# Side-chain substitutions in a minibinder against Immunity protein 10

The site on Immunity protein 10, from a Saccharothrix polymorphic toxin system, posed a problem of mixed chemistry. Acidic and polar side chains lay among nonpolar ones and exposed strand backbone, so a binder had to cover hydrophobic surface while providing partners for the polar groups it buried. All structures and binding effects described here were computed estimates and await experimental confirmation.

Target sequence: MVEVTARYFRFVEDEDDEVLEAGFAETEDGTGFVLLIQRSLYEPEEQEVRLGMDTYCLVSGGQSIYGGLRRAIRLDQGLDLTLSSEAAELLELPVDLQVRLDGQVAAAAEVLDALPRIVMWGREEERPELLGFDDGRSQDRPT

Starting binder, 68 residues: MRIVDVVLEDNRGTEYAFSVVVDDDDTLQDAVDKLFYKIEKAIEKAKEKGGVLVPPPSRLRRLLKELE

Backbone model:
């Protein structure tokens, strides 16, 4: 299992652009690990549905893919992600990715609290399994 | 008549440029339909060249606003 570090966290509800975004970054300027997860706040146009844009979008390193998150596990200071093979290949990330949360605790919590609202939207087959999000508590990773 | 110029970039850094012509008689939906037709063609061109062109929601929203 490959580990990356996120030190910067951002949740944006942009009503003008009608987008929700959860962001994780290793550095402030975007070098190193970056992952953004976006969804629309508007109902997708028919053309968007035809193109498969009726689900959340994973964005990393200038690459984007709609869907592809299979599982997310919220831990006390971590977030374990499982991606589809296609998403991992396109985004140049491991299929199984450990994100160590090494930054402002409140900012990380805000982003993690918002994740279900972003990824449990749209096409049902793209909605991930979520563990550790339901009761507002993170899980401890077993040792 | 108004022309909206668009440049999209695929995962390999290849640019795909096109224009959306918004006629005086076009509704907003007409312009949106024209935009997505061109985006779909750009996605197809990228696939033919071995690339992946996937505009995220934030990019799409900004393009839609330019049609207004």
């Amino acid at each position: 299992m490959v580990e990356v570090t996120a030190r910067y966290f951002r949740f944006v509800e942009d009503e003008d652009d009608e987008v929700l975004e959860a962001g994780f970054a290793e550095t402030e300027d975007g070098t190193g690990f970056v992952l953004l997860i976006q969804r629309s706040l508007y109902e997708p146009e028919e053309q968007e549905v035809r193109l498969g844009m009726d689900t959340y979008c994973l964005v990393s390193g200038g690459q984007s893919i709609y869907g592809g998150l299979r599982r997310a596990i919220r831990l006390d200071q971590g977030l374990d992600l499982t991606l589809s093979s296609e998403a991992a290949e396109l985004l140049e990330l491991p299929v199984d990715l450990q994100v160590r949360l090494d930054g402002q605790v409140a900012a990380a919590a805000e982003v993690l609290d918002a994740l279900p609202r972003i990824v449990m939207w749209g096409r049902e087959e793209e909605r991930p399994e979520l563990l550790g999000f339901d009761d507002g508590r993170s899980q401890d990773r077993p040792t | 008549m108004r022309i909206v110029d668009v440049v999209l970039e695929d995962n390999r850094g290849t640019e795909y440029a096109f224009s959306v012509v918004v006629d005086d008689d076009d509704t907003l939906q007409d312009a949106v339909d024209k935009l997505f037709y061109k985006i779909e063609k750009a996605i197809e061109k990228a696939k033919e060249k071995g690339g992946v062109l996937v505009p995220p929601p934030s990019r799409l929203r900004r393009l839609l606003k330019e049609l207004e």

Initially, the binder's first helix lay against target Gln47, Glu48, Arg50 and Leu51. A binder loop ran along target Ser64 and Tyr66, and the second helix reached target Gln38, Asp17 and Glu18. Each round modified the template, the best design up to that point, and was compared with it. All substitutions were in the binder.

## 1. Positions 12, 33 and 55

Under Arg12 to Lys, Asp33 to Ser and Pro55 to Val, predicted affinity rose. Position 12 had no stable target contact either way. Ser33 gave up the aspartate's hydrogen bond to target Gln47, while loop residue Val55 lost contact with target Met53 but kept the backbone bond to target Tyr66. Binder Val54 and Leu60 gained packing against target Ile65 and Glu48, respectively. No single substitution could be credited, and all three entered the template.

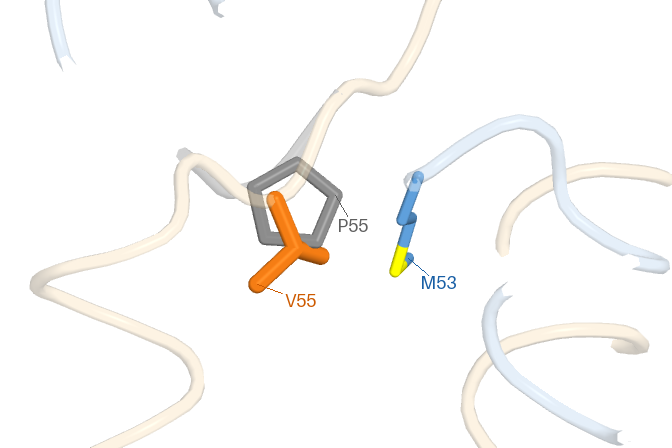
Pro55 to Val beside target Met53, with the old side chain gray, the new one orange and target residues blue. Dashes in these pictures mark polar contacts in a single prediction; the text follows the consensus of the predictions, so the two can differ.

## 2. Position 33

Predicted binding with Ser33 to Lys held about level. Both side chains only grazed target Gln47 from the first helix, suggesting that the added charge found no partner. Ser33 was retained.

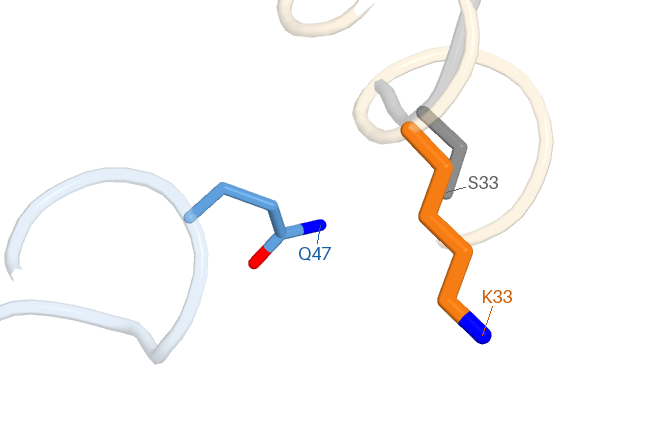
Ser33 to Lys beside target Gln47.

## 3. Positions 11, 54, 56 and 61

Once Asn11 to Asp, Val54 to Leu, Pro56 to Trp and Arg61 to Asp were introduced, the predicted interaction weakened sharply. No reliable bound arrangement emerged. In the template, Arg61 had contacted target Asp17 and Tyr42, so an aspartate there may have met repulsion. Tryptophan may also have crowded the target strands near Pro56. The set was discarded.

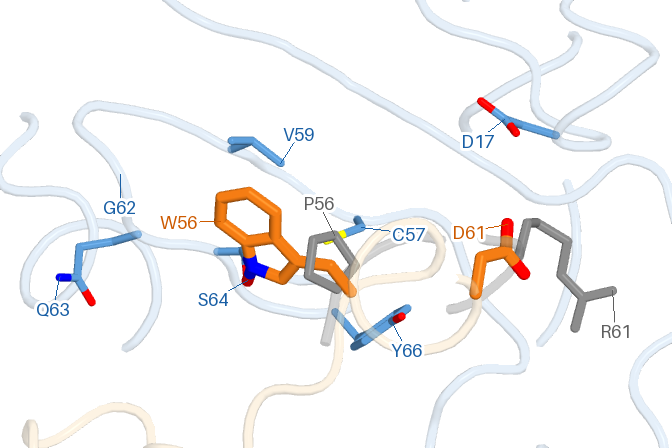
Pro56 to Trp and Arg61 to Asp, with target Asp17, Cys57, Val59, Ser64 and Tyr66.

## 4. Position 32

A single substitution, Val32 to Lys, produced an improvement in predicted binding. Valine had scarcely reached target Gln47, whereas lysine formed a salt bridge with target Glu45. Its long, flexible, positively charged side chain apparently suited the acidic face opposite the first helix. Lys32 joined the template.

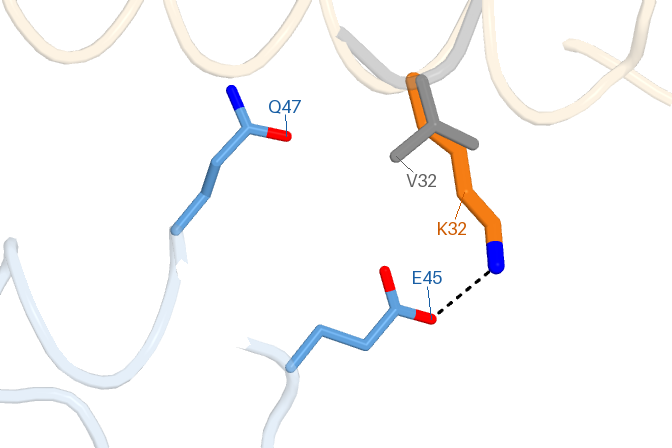
Val32 to Lys with target Glu45 and Gln47.

## 5. Positions 17, 36, 43 and 54

For Ala17 to Pro, Phe36 to Leu, Ile43 to Ala and Val54 to Thr, the direction of predicted binding was upward. Thr54 lost contact with target Ile65 but still packed against target Ser64 and Tyr66, and added a hydrogen bond to the Ser64 backbone. Threonine resembles valine in shape but carries a hydroxyl, a plausible fit beside exposed backbone. Leu36 preserved packing on target Gln47 and Glu48, position 43 remained marginal, and position 17 stayed off the interface.

Elsewhere, binder Lys32 gained a salt bridge to target Glu48, binder Ser33 bonded to target Gln47, and binder Ile39 met target Leu51, although the second helix shed some contacts. All four substitutions were carried forward, their separate contributions unresolved.

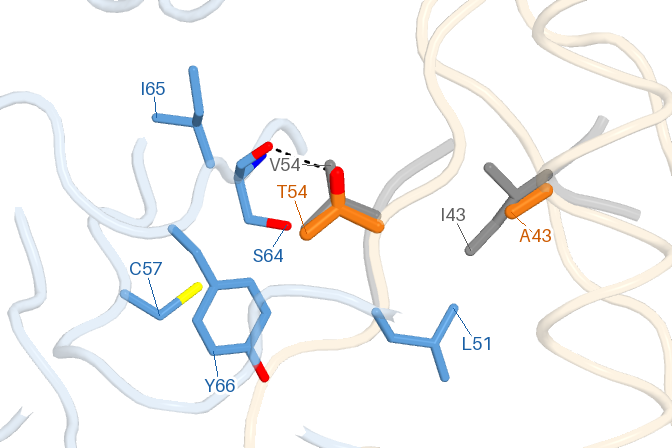
Val54 to Thr and Ile43 to Ala, with target Leu51, Ser64, Ile65 and Tyr66.

## 6. Positions 32, 60 and 61

Under Lys32 to Met, Leu60 to Asn and Arg61 to Pro, predicted affinity fell steeply. The variant could not be placed with confidence. It lacked the charges that had paired Lys32 with target Glu45 and Glu48, and Arg61 with target Glu18. Proline may also have distorted the second helix. The template was kept.

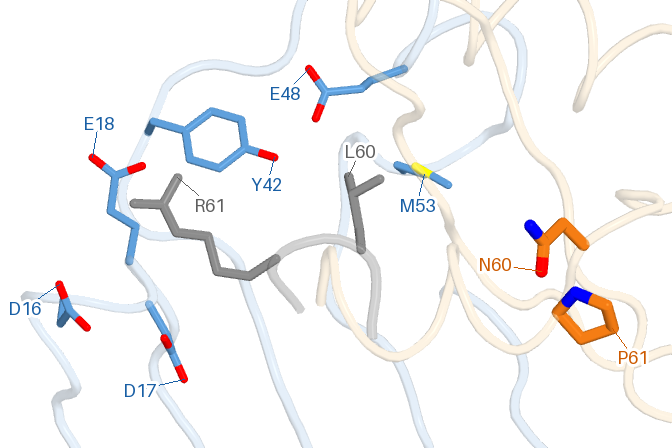
Arg61 to Pro and Leu60 to Asn laid onto the template's pose, with target Asp17, Glu18, Tyr42 and Glu48.

## 7. Positions 11, 57, 60 and 65

Predicted binding with Asn11 to Ser, Pro57 to Ala, Leu60 to Arg and Lys65 to Leu worsened greatly. Ser11 kept the backbone bond to target Gln63. Ala57 bonded to target Gln38 through its backbone but lost the proline's packing against target Val19, Gln38, Arg39, Cys57 and Tyr66. Leu65 forfeited the salt bridge to target Asp17. These losses may have outweighed the new polar contacts from Arg60 to target Ser40, Tyr42 and Glu48. Nothing was adopted.

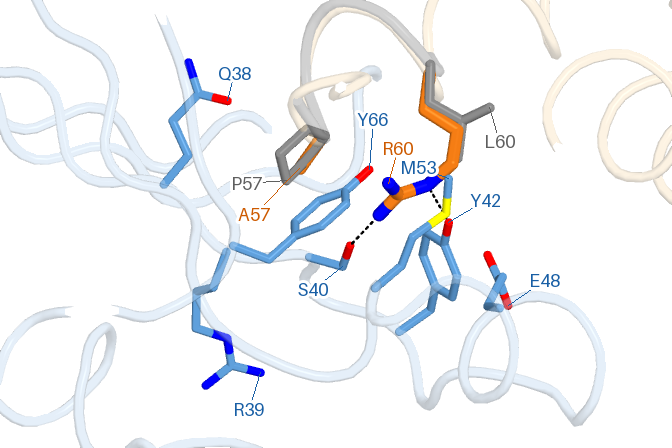
Pro57 to Ala and Leu60 to Arg, with target Gln38, Ser40, Tyr42, Glu48 and Tyr66.

## 8. Positions 29, 39, 60 and 65

Once Gln29 to His, Ile39 to Arg, Leu60 to Glu and Lys65 to Leu were introduced, the modelled interaction became far weaker. No dependable pose was found. In the template, Gln29 had bonded to target Glu45, Ile39 had packed on target Leu51, and Lys65 had paired with target Asp17. Besides disturbing these, the set may have placed Glu60 unfavorably near target Glu48. It was dropped.

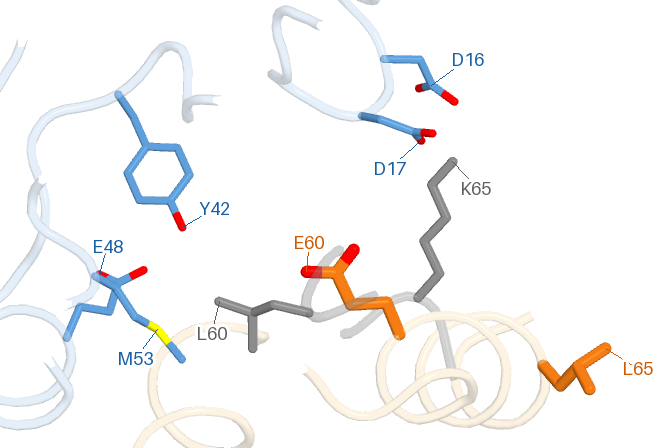
Leu60 to Glu and Lys65 to Leu laid onto the template's pose, with target Asp16, Asp17, Tyr42 and Glu48.

## 9. Position 32

Changing Lys32 to Tyr brought a decline in predicted binding. Tyrosine packed on target Glu48 and hydrogen-bonded to it and to target Tyr42, but both salt bridges disappeared, and nearby packing shifted. Neutral contacts seemed a poor replacement for charge pairing here, and Lys32 remained.

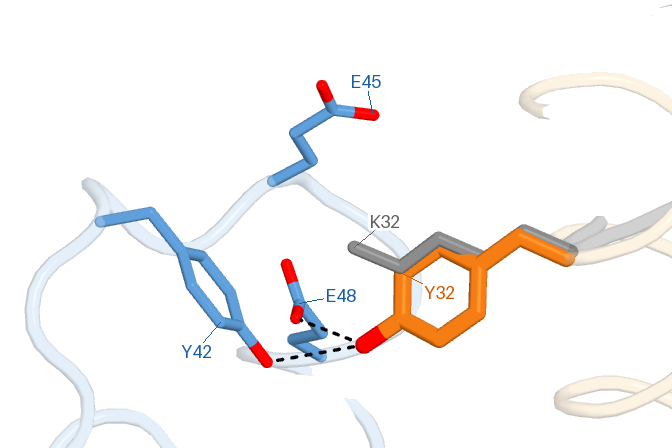
Lys32 to Tyr with target Tyr42, Glu45 and Glu48.

## 10. Positions 32, 33 and 60

For Lys32 to Arg, Ser33 to Gln and Leu60 to Met, the predicted trend in binding was downward. Although still positive, Arg32 only skirted target Glu45 and Glu48, suggesting that geometry mattered as well as charge. Gln33 lost the serine's hydrogen bonds to target Gln47, and binder Arg61 lost its salt bridge to target Glu18. Met60 gained packing on target Met53, but the set was not kept.

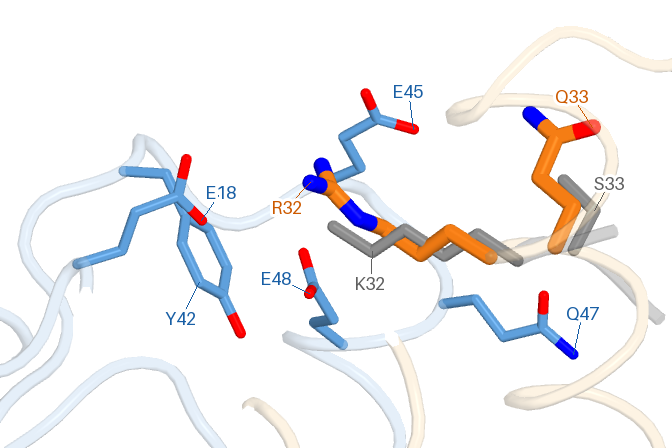
Lys32 to Arg and Ser33 to Gln, with target Tyr42, Glu45, Gln47 and Glu48.

## 11. Position 9

Under Glu9 to Arg, predicted affinity hardly moved. Neither residue on this binder strand made a lasting target contact, which probably explained the indifference to charge reversal. Glu9 stayed.

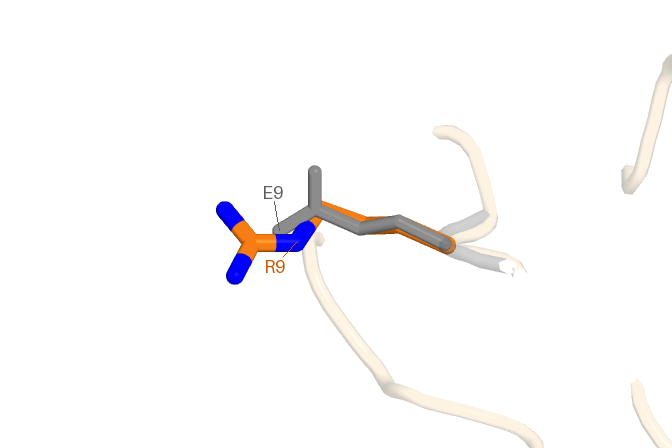
Glu9 to Arg, with no target residue close enough to be drawn.

## 12. Positions 43, 56 and 64

Predicted binding with Ala43 to Arg, Pro56 to Ser and Leu64 to Val was essentially unchanged. Arg43 packed on target Leu51 and bonded to its backbone, whereas Ser56 lost the proline's packing on target Val59. Position 64 stayed off the interface. Gain and loss may have cancelled, or both may have been minor. The template stood.

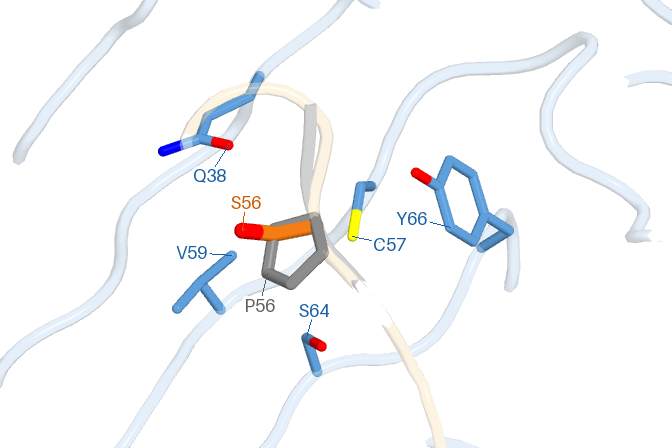
Pro56 to Ser with target Gln38, Cys57, Val59, Ser64 and Tyr66.

## 13. Position 36

Once Leu36 to Tyr was introduced, the predicted interaction weakened. Tyrosine kept the leucine's contacts, reached target Leu51 and hydrogen-bonded to target Glu48. However, binder Lys32 lost its salt bridge to that glutamate, and binder Pro56 left target Val59. The larger polar ring may have competed with the lysine for its partner. Leu36 was retained.

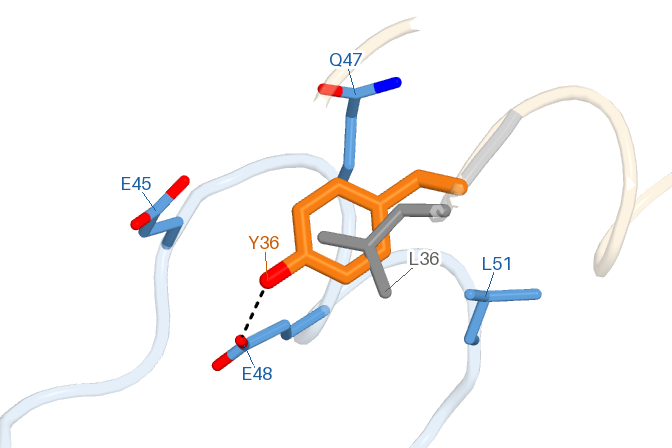
Leu36 to Tyr with target Glu45, Gln47, Glu48 and Leu51.

## 14. Positions 11, 40, 55 and 58

The substitutions Asn11 to Ser, Glu40 to Val, Val55 to Phe and Ser58 to Thr led to a decline in predicted binding. Phe55 added packing on target Met53, and Thr58 on target Val19 and Gln38. Against this, Val40 lost the salt bridge to target Arg50, Ser11 lost the backbone bond to target Gln63, and binder Ser33 released target Gln47. The extra packing apparently did not repay the polar losses, and the set was rejected.

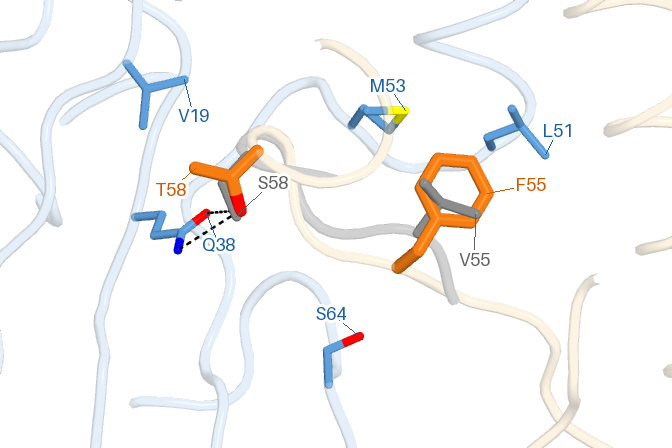
Val55 to Phe and Ser58 to Thr, with target Val19, Gln38, Met53 and Ser64.

## 15. Positions 11, 40, 43 and 56

For Asn11 to Tyr, Glu40 to Trp, Ala43 to Leu and Pro56 to Leu, predicted binding went steeply downward. Tyr11 exchanged the bond to target Gln63 for packing, Trp40 lost the salt bridge to target Arg50, and Leu43 remained peripheral. Leu56 added contact with target Cys57, while binder Pro57 lost that residue and target Val19, perhaps displaced by its bulkier neighbor. None was carried forward.

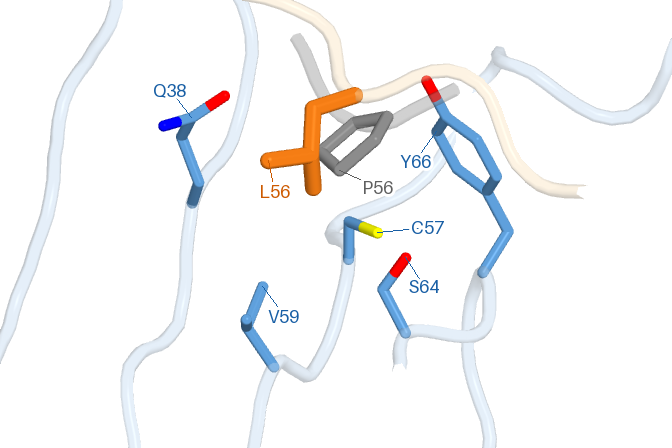
Pro56 to Leu with target Gln38, Cys57, Val59, Ser64 and Tyr66.

## 16. Positions 32, 39 and 40

Under Lys32 to Tyr, Ile39 to Arg and Glu40 to Asp, predicted affinity dropped markedly. Tyr32 again replaced salt bridges with neutral contacts, and Arg39 lost the isoleucine's packing on target Leu51. Asp40 no longer paired with target Arg50, possibly because it was too short. The binder also shifted on the target, and the template was kept.

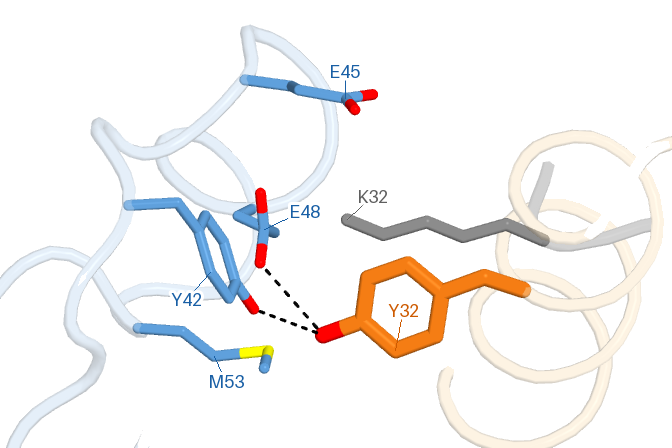
Lys32 to Tyr with target Tyr42, Glu45, Glu48 and Met53.

## The final design and what the target favors

The best design came from round 5 and combined the substitutions of rounds 1, 4 and 5. Its predicted binding was far better than that of the starting design, and its interface was modelled with confidence.

Final sequence: MRIVDVVLEDNKGTEYPFSVVVDDDDTLQDAKSKLLYKIEKAAEKAKEKGGVLTVPPSRLRRLLKELE

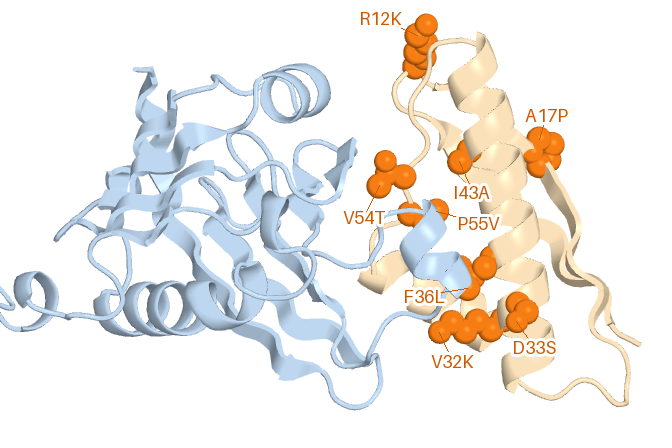
The final complex, with the target pale blue, the binder pale orange and side chains that differ from the start as orange spheres.

The predictions favored charges that reached their partners. The clearest case was binder Lys32, facing target Glu45 and Glu48, where lysine outperformed valine and tyrosine in single substitutions. Binder Glu40 paired with target Arg50, and binder Arg61 and Lys65 with target Glu18 and Asp17. Every variant replacing one of these three fared worse, though always with other substitutions present.

Packing was supplied by aliphatic side chains: binder Leu36 against target Gln47 and Glu48, binder Ile39 against target Leu51, and binder Pro57 among the target strands. Small polar residues at binder positions 33, 54 and 58 bonded to target Gln47, Ser64 and Gln38, respectively, while the backbone of binder Val55 held target Tyr66.

The predictions argued against tyrosine at binder positions 32 and 36 and, less directly, against bulk at 56, arginine at 39, acidic residues at 60 or 61, and proline at 61. Added contacts generally did not improve predicted binding when they came at the expense of established salt bridges.